Designing a minibinder against an LprI family protein

The target is a lysozyme inhibitor LprI family protein from Burkholderia gladioli.

Target sequence: MKSVRGRALLTFAVFATDFVAGVSEVPAAGFDCRYAKSHVEKLICADTELSRLDSKLKDLFVKVQNETSGHDGETGTLIDPIGDEQRQWRETVRDRCPDASCLRKAYDARIRQVQEKWSEVLR

Starting binder sequence: MTEEELREIVEALIDAAERRDRRRFFRLWRRLRRLMPSTALGQDALSVVSGYGFLAFAPDGSEEENQAYLDRTIRILRRILERLDAQ

A model of the two together, with the target as the first chain:
Amino acid sequence: MKSVRGRALLTFAVFATDFVAGVSEVPAAGFDCRYAKSHVEKLICADTELSRLDSKLKDLFVKVQNETSGHDGETGTLIDPIGDEQRQWRETVRDRCPDASCLRKAYDARIRQVQEKWSEVLR
Amino acid sequence: MTEEELREIVEALIDAAERRDRRRFFRLWRRLRRLMPSTALGQDALSVVSGYGFLAFAPDGSEEENQAYLDRTIRILRRILERLDAQ
């Protein structure tokens, strides 16, 4: 009657070893901080909140992209509207930030924009 | 999903787009998505509505940009109707 904890511990240990690959190695950001090269990437990786915001935006982005990307059946051209928007936002907004304060505002604004614009997909 | 169901939804999507009826357009998109079309024409319809159709109603788009995406969506959906008629 007292040995149930031993089995639960073994089961929990098996679950524990099945953690998401690289959770402790994967950065809190949505990219691998071991390879951060730009000034902006280094700022994101050095700031826990910015890393969290980057991961949140990536999760939203992937969810929207999964529902909205496809191909134009006439031309075979990729239709990837949030992919195009995200690249443009990175180049024209995020990567022009000089410091972490600018980046926090940029991420907060982008996250709200994605949630509002793509609300029909995210519901 | 049958070809008749696809035709009906595509015709309704075109009408909603021409009337700029955002709520009906997205209701029809959710219906099309829920039906999980398996045919090439059904997947084409879902792709254009999910991509260009959402851009046509983007709140941060200019009137000119939104209209251009709307026109493209309608054009592609009408060609899907033509291909359905040819089968």
């Amino acid at each position: 009657m007292k040995s149930v904890r031993g089995r639960a511990l073994l089961t929990f240990a098996v679950f524990a070893t099945d953690f998401v690959a690289g959770v402790s190695e994967v950065p809190a950001a949505g990219f691998d901080c071991r390879y951060a090269k730009s000034h902006v990437e280094k700022l994101i990786c050095a700031d826990t909140e910015l890393s969290r915001l980057d991961s949140k935006l990536k999760d939203l982005f992937v969810k929207v992209q999964n529902e909205t990307s496809g191909h134009d059946g006439e031309t075979g051209t990729l239709i990837d509207p949030i992919g195009d928007e995200q690249r443009q936002w990175r180049e024209t907004v995020r990567d022009r930030c000089p410091d972490a304060s600018c980046l926090r505002k940029a991420y907060d604004a982008r996250i709200r924009q994605v949630q509002e614009k793509w609300s029909e997909v995210l519901r | 999903m049958t070809e008749e169901e696809l035709r009906e939804i595509v015709e309704a999507l075109i009408d909603a787009a021409e009337r700029r009826d955002r709520r009906r357009f997205f209701r029809l998109w959710r219906r099309l998505r829920r039906l999980m079309p398996s045919t090439a024409l059904g997947q084409d319809a879902l792709s254009v509505v999910s991509g260009y159709g959402f851009l046509a109603f983007a709140p941060d788009g200019s009137e000119e940009e939104n209209q251009a995406y709307l026109d493209r969506t309608i054009r592609i959906l009408r060609r899907i109707l033509e291909r359905l008629d040819a089968q």

All structures and outcomes here are computed, so each verdict reflects a modelled interface and not a measurement.

The first design, R30E/V48M, is disfavored by the calculation relative to the starting binder, which remains the baseline. In binder helix 2, R30 forms a salt bridge with target E120, while V48 in helix 3 only grazes target I79. Glutamate could repel E120 and methionine could crowd the site, but the model finds no reliable pose to distinguish these possibilities.

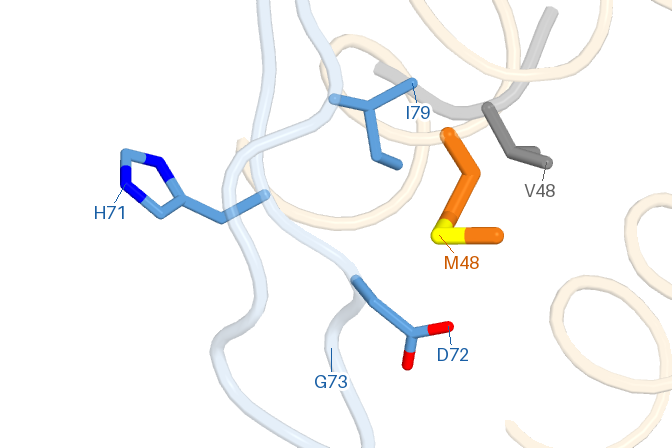
V48M near target H71, D72, G73 and I79, with the old side chain gray, the new one orange and target residues blue. Each close-up shows one of several predicted models, with close polar atoms joined by dashes; the discussion ignores those that don't recur across predictions.

A58S has essentially no predicted effect and is not kept. This binder loop position goes from brushing target K117 to hydrogen bonding with it. The bond may simply replace one that the lysine could make with water.

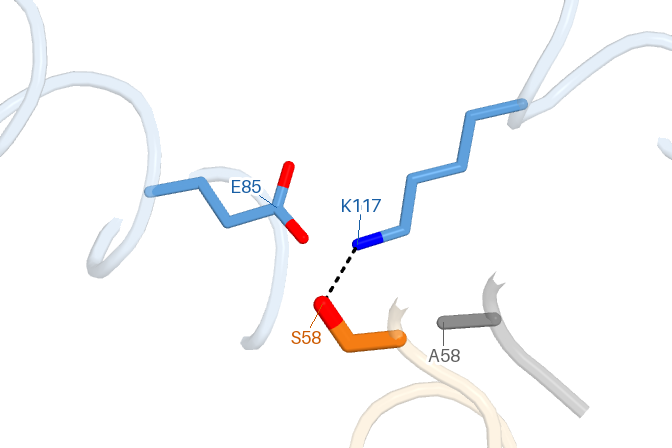
A58S beside target E85 and K117.

S50Q, in binder helix 3, is also neutral by the calculation and is set aside. Serine rests against target T68. The longer glutamine additionally reaches target E67 and hydrogen bonds to the backbone of S69, while binder F54 trades contact with target E120 for T68.

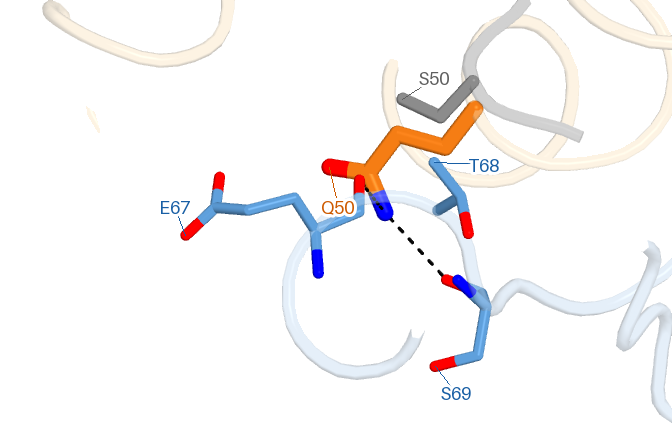
S50Q with target E67, T68 and S69.

F26S/R79K is less likely to bind, by the model, and yields no dependable pose. Binder F26 in helix 2 lies against target E120, and R79 in helix 4 packs and pairs with target E74. Losing the ring or shortening the cation's reach could each be responsible.

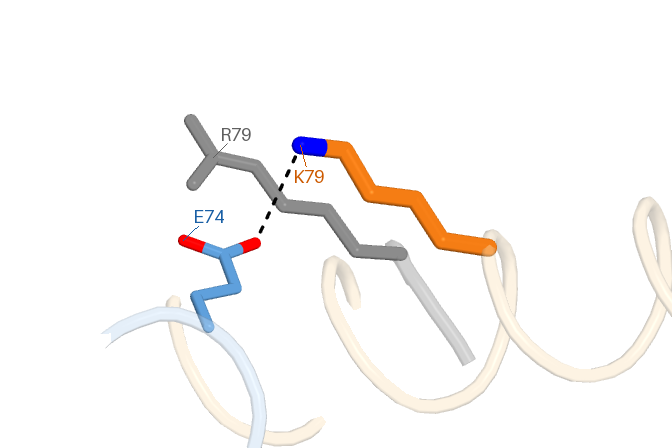
R79K near target E74.

R22K leaves the prediction about level, and the baseline stands. Arginine in binder helix 2 forms a salt bridge with target E120, whereas lysine holds no lasting contact. The bridge appears dispensable here, perhaps because binder R30 pairs with the same glutamate.

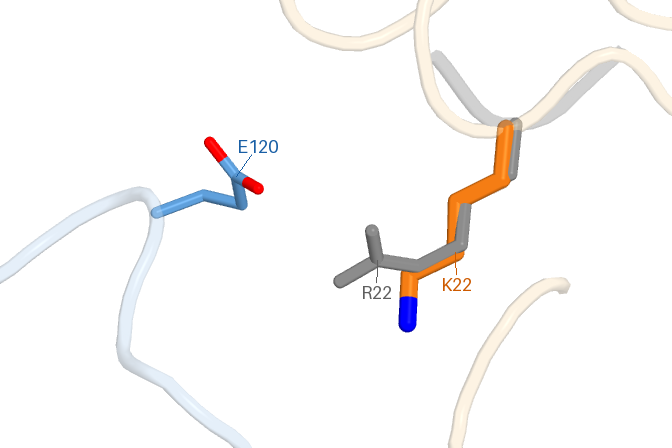
R22K near target E120.

V48T is favored by the calculation and becomes the baseline. Threonine is about the size of valine, but its hydroxyl turns a glancing contact with target I79 into a hydrogen bond to the backbone of target G73. Neighboring binder S47 gains a bond to the backbone of target H71, although W29 and D60 each give up a contact elsewhere. Securing this exposed stretch of target backbone plausibly explains the gain.

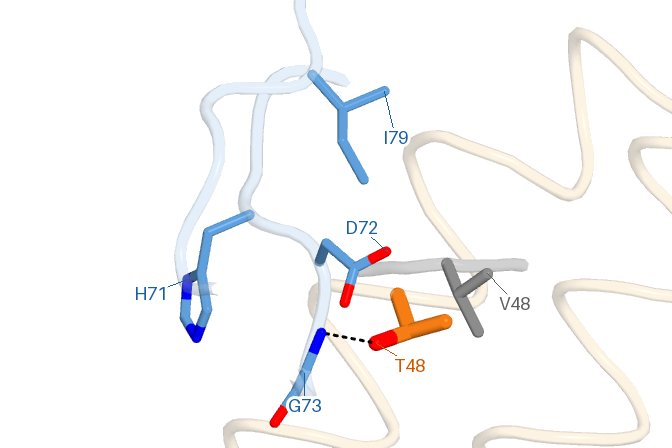
V48T with target H71, D72, G73 and I79.

The predicted effect of R30S/F54L is strongly negative, with no reliable pose. The design removes binder R30's salt bridge to target E120, along with the helix 3 ring that sits among target T68, W118, E120 and V121. Leucine may fill that site poorly, but the two losses cannot be separated.

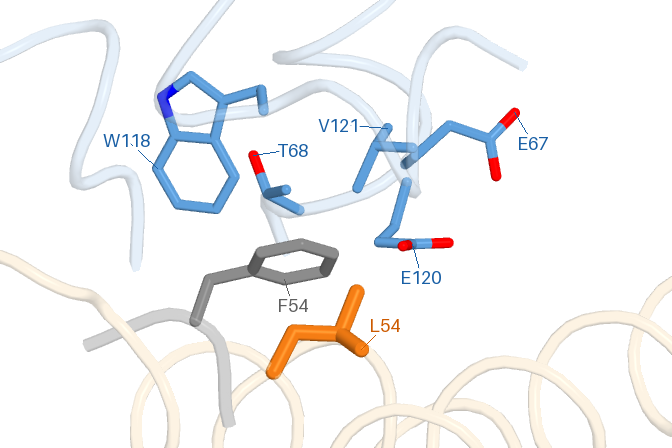
F54L among target E67, T68, W118, E120 and V121.

R22N/Y52F is much less likely to bind, by the model, which again cannot place the binder with confidence. In the baseline, binder Y52 in helix 3 packs against target D72 and I79 and hydrogen bonds to D72. Phenylalanine lacks the hydroxyl for that bond. Since R22K was tolerated, suspicion falls on Y52F, though asparagine also removes the positive charge near target E120.

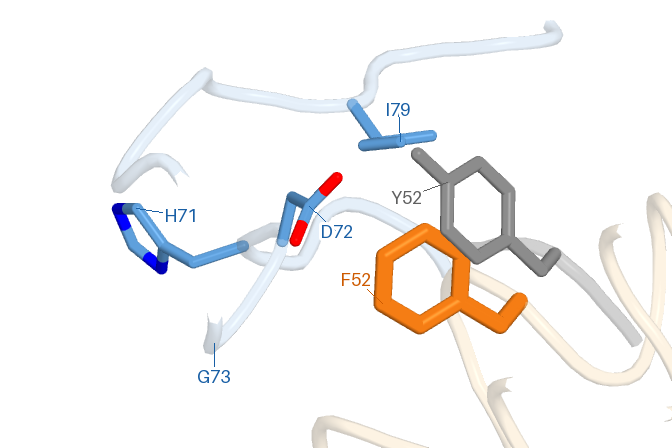
Y52F near target H71, D72, G73 and I79.

The calculation disfavors S50A/F54M. Binder A50 still touches target T68, but M54 keeps only target W118 and V121 from the ring's former partners, and binder T48 loses its bond to target G73. A flexible chain may cover this surface less well than a flat ring, though the missing serine hydroxyl could also contribute.

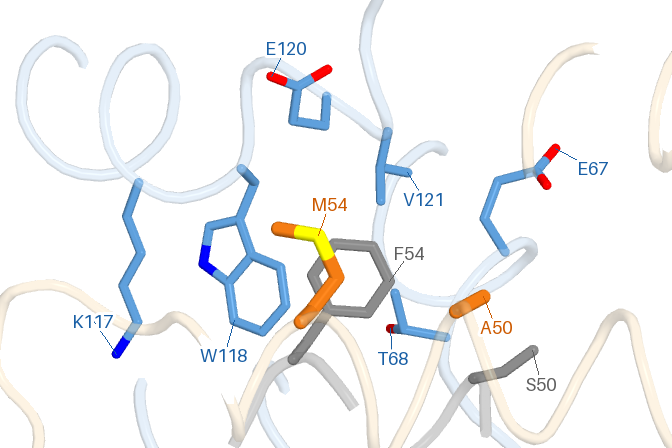
F54M and S50A with target E67, T68, K117, W118, E120 and V121.

F54Y/D60N has a negative predicted effect. The tyrosine retains target W118 but lies against P81 and K117 instead of T68, E120 and V121. In the binder loop, asparagine removes a like-charge approach to target E85 but also gives up the salt bridge with K117. Either the displaced ring or the lost bridge could account for the result.

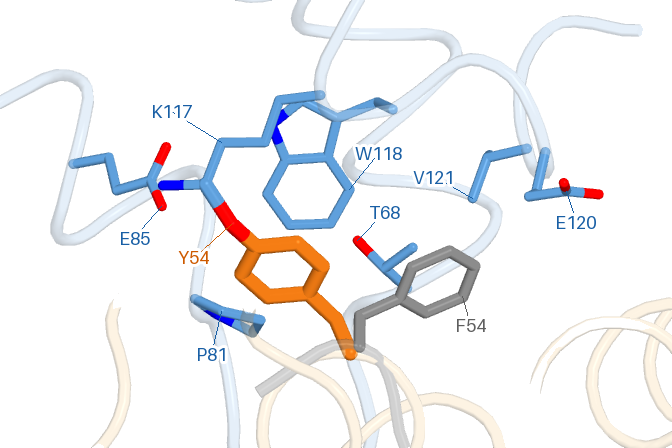
F54Y among target T68, P81, E85, K117, W118, E120 and V121.

S47G/I76V is more likely to bind, by the model, and is adopted as the baseline. In binder helix 3, serine's contacts with target H71 give way to a backbone-to-backbone hydrogen bond, and T48 gains one too. In helix 4, valine keeps isoleucine's packing against target G73 and E74, and binder R83 now bonds to the G73 backbone. Smaller side chains may let the main chains approach more closely, but neither change is tested alone.

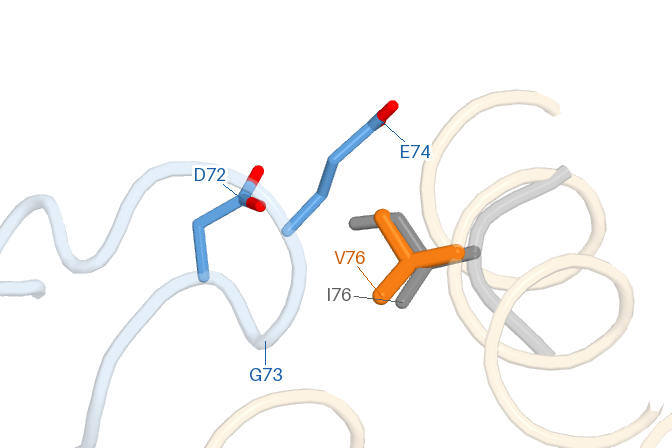
I76V beside target D72, G73 and E74.

The predicted effect of G51P/R75Y is positive, making this design the baseline. Glycine in binder helix 3 only skims the target, whereas the proline ring nestles against target T68, S69, G70, I79 and P81. In helix 4, tyrosine just grazes target E74, where arginine had no stable contact. Proline filling a gap is the likelier explanation, even though binder D44 and T48 lose hydrogen bonds to target H71.

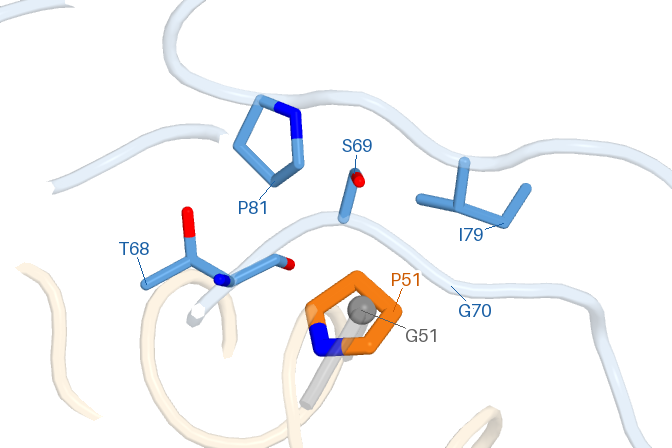
G51P against target T68, S69, G70, I79 and P81.

D44A/F54Y is strongly disfavored by the calculation. Alanine in binder helix 3 still touches target G73, as aspartate did, and tyrosine keeps target T68, W118 and V121 while losing E120. These modest differences do not explain so large a decline.

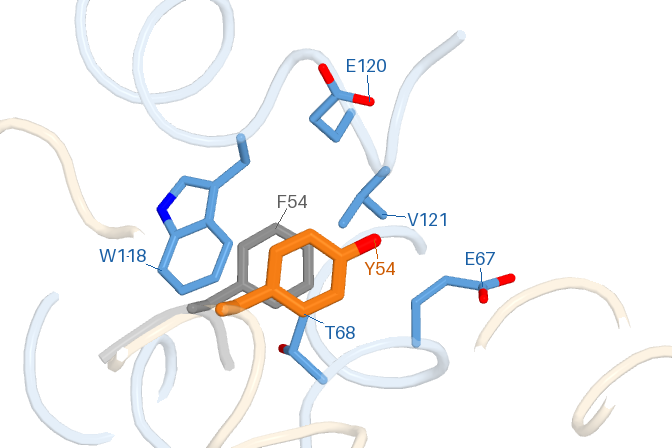
F54Y with target E67, T68, W118, E120 and V121.

F54Y alone is less likely to bind, by the model. The binder's ring again loses target E120, suggesting that the added hydroxyl suits this largely nonpolar site poorly. The decline is smaller than in the preceding design, which implies that D44A carries a cost of its own there.

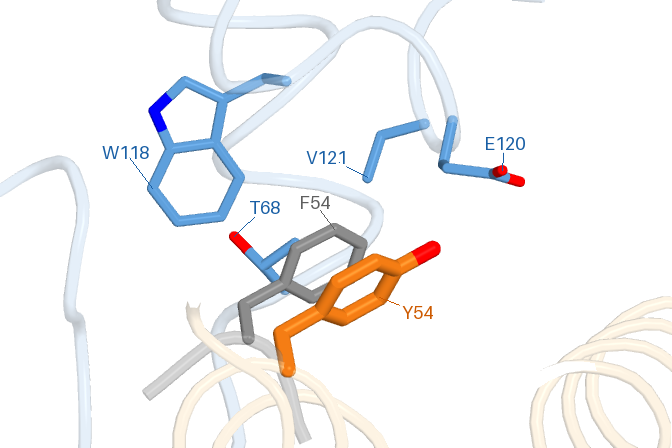
F54Y alone, with target T68, W118, E120 and V121.

For R30F, the predicted effect is negative. The binder exchanges a salt bridge with target E120 for packing against V121, and its W29 loses contact with target E67. Added nonpolar contact apparently cannot replace the charge pairing, a reading consistent with the earlier designs containing R30E and R30S.

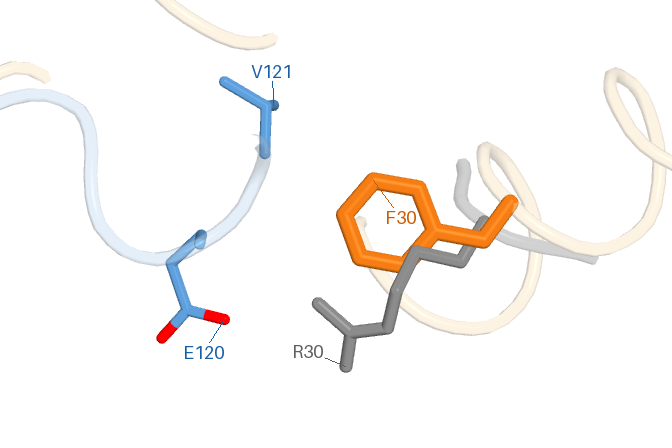
R30F near target E120 and V121.

The calculation strongly disfavors D44Q/R72G and gives no trustworthy pose. The design alters binder D44, which rests on target G73, and removes the salt bridge from binder R72 in helix 4 to target D72. Glycine may also weaken that helix, so several causes are possible.

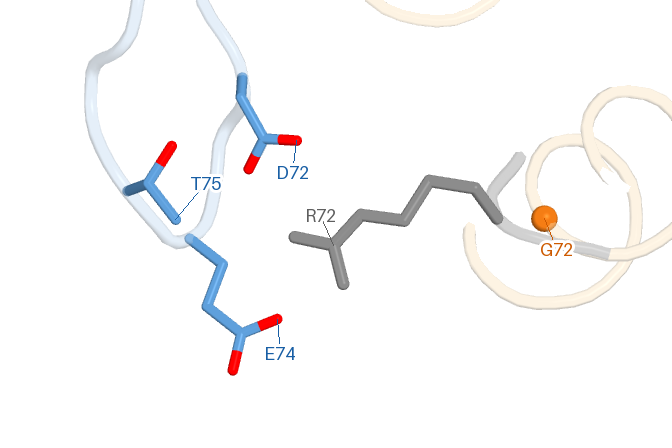
Binder R72G near target D72, E74 and T75.

L55I is neither favored nor disfavored by the calculation, and leucine stays. Both side chains pack from binder helix 3 against target P81, which seems indifferent to this difference in branching.

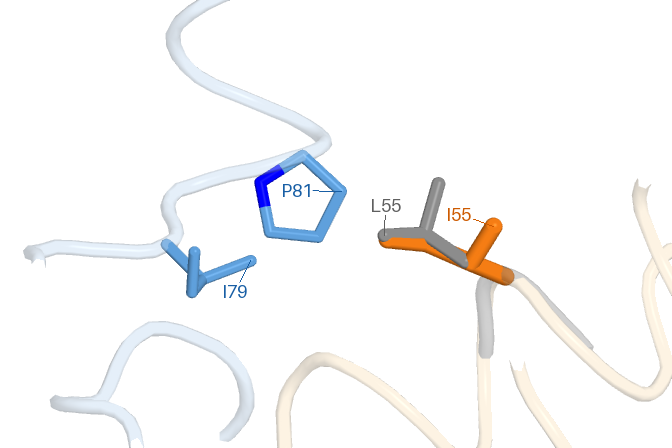
L55I beside target I79 and P81.

P51G/R83K is less likely to bind, by the model. Restoring the binder's glycine leaves only faint contact with target T68, I79 and P81, while lysine trades R83's bond to the target G73 backbone for a salt bridge with E74. Hydrogen bonds to target H71 return but do not compensate. This supports a role for proline's packing without isolating it.

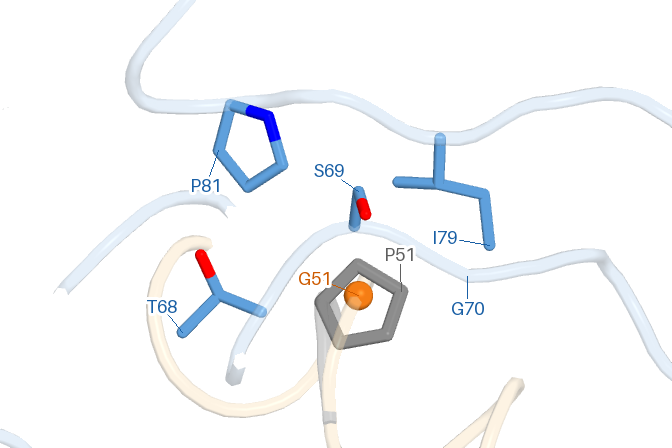
P51G with target T68, S69, G70, I79 and P81.

S50A has a negative predicted effect. Binder alanine and serine both touch target T68, so the contacts offer no explanation. Because glutamine was tolerated on an earlier baseline, the position may prefer a polar side chain.

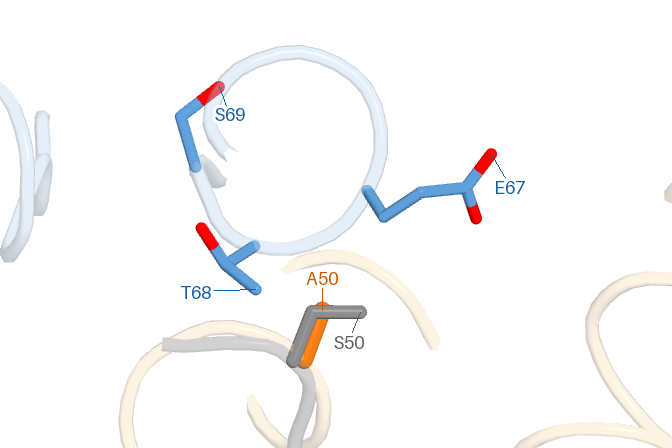
S50A near target E67, T68 and S69.

The best design therefore carries S47G/V48T/G51P/R75Y/I76V. It has a confidently modelled interface and is predicted to be much more likely to bind than the starting binder.

Final binder sequence: MTEEELREIVEALIDAAERRDRRRFFRLWRRLRRLMPSTALGQDALGTVSPYGFLAFAPDGSEEENQAYLDRTIYVLRRILERLDAQ

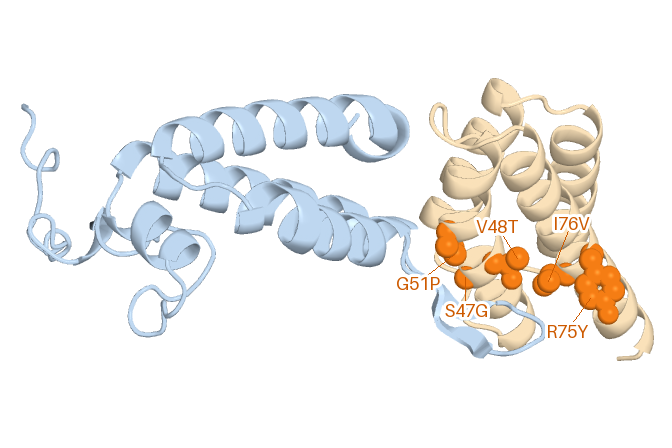
The final complex, with the target pale blue, the binder pale orange and side chains that differ from the start as orange spheres.

Against this target, the predictions favor a close fit by binder helix 3. Position 54 does best as phenylalanine against target T68, W118, E120 and V121, position 48 as threonine bonding to the target G73 backbone, and position 50 as a polar residue. Binder position 55 accepts leucine or isoleucine. The binder's G47, V76 and gap-filling P51 belong to favored pairs of changes, and its Y52 and D44 appear worth keeping, though all on less direct evidence.

Around this core, the predictions favor positive binder side chains facing the target's acids. R30 with target E120 is the best supported, while R72 with target D72 and R79 with target E74 are altered only alongside other changes. The model argues against removing R30's charge, adding a hydroxyl to F54 or trimming S50 to alanine, and it gives no reward for the extra hydrogen bonds made by binder S58 or Q50.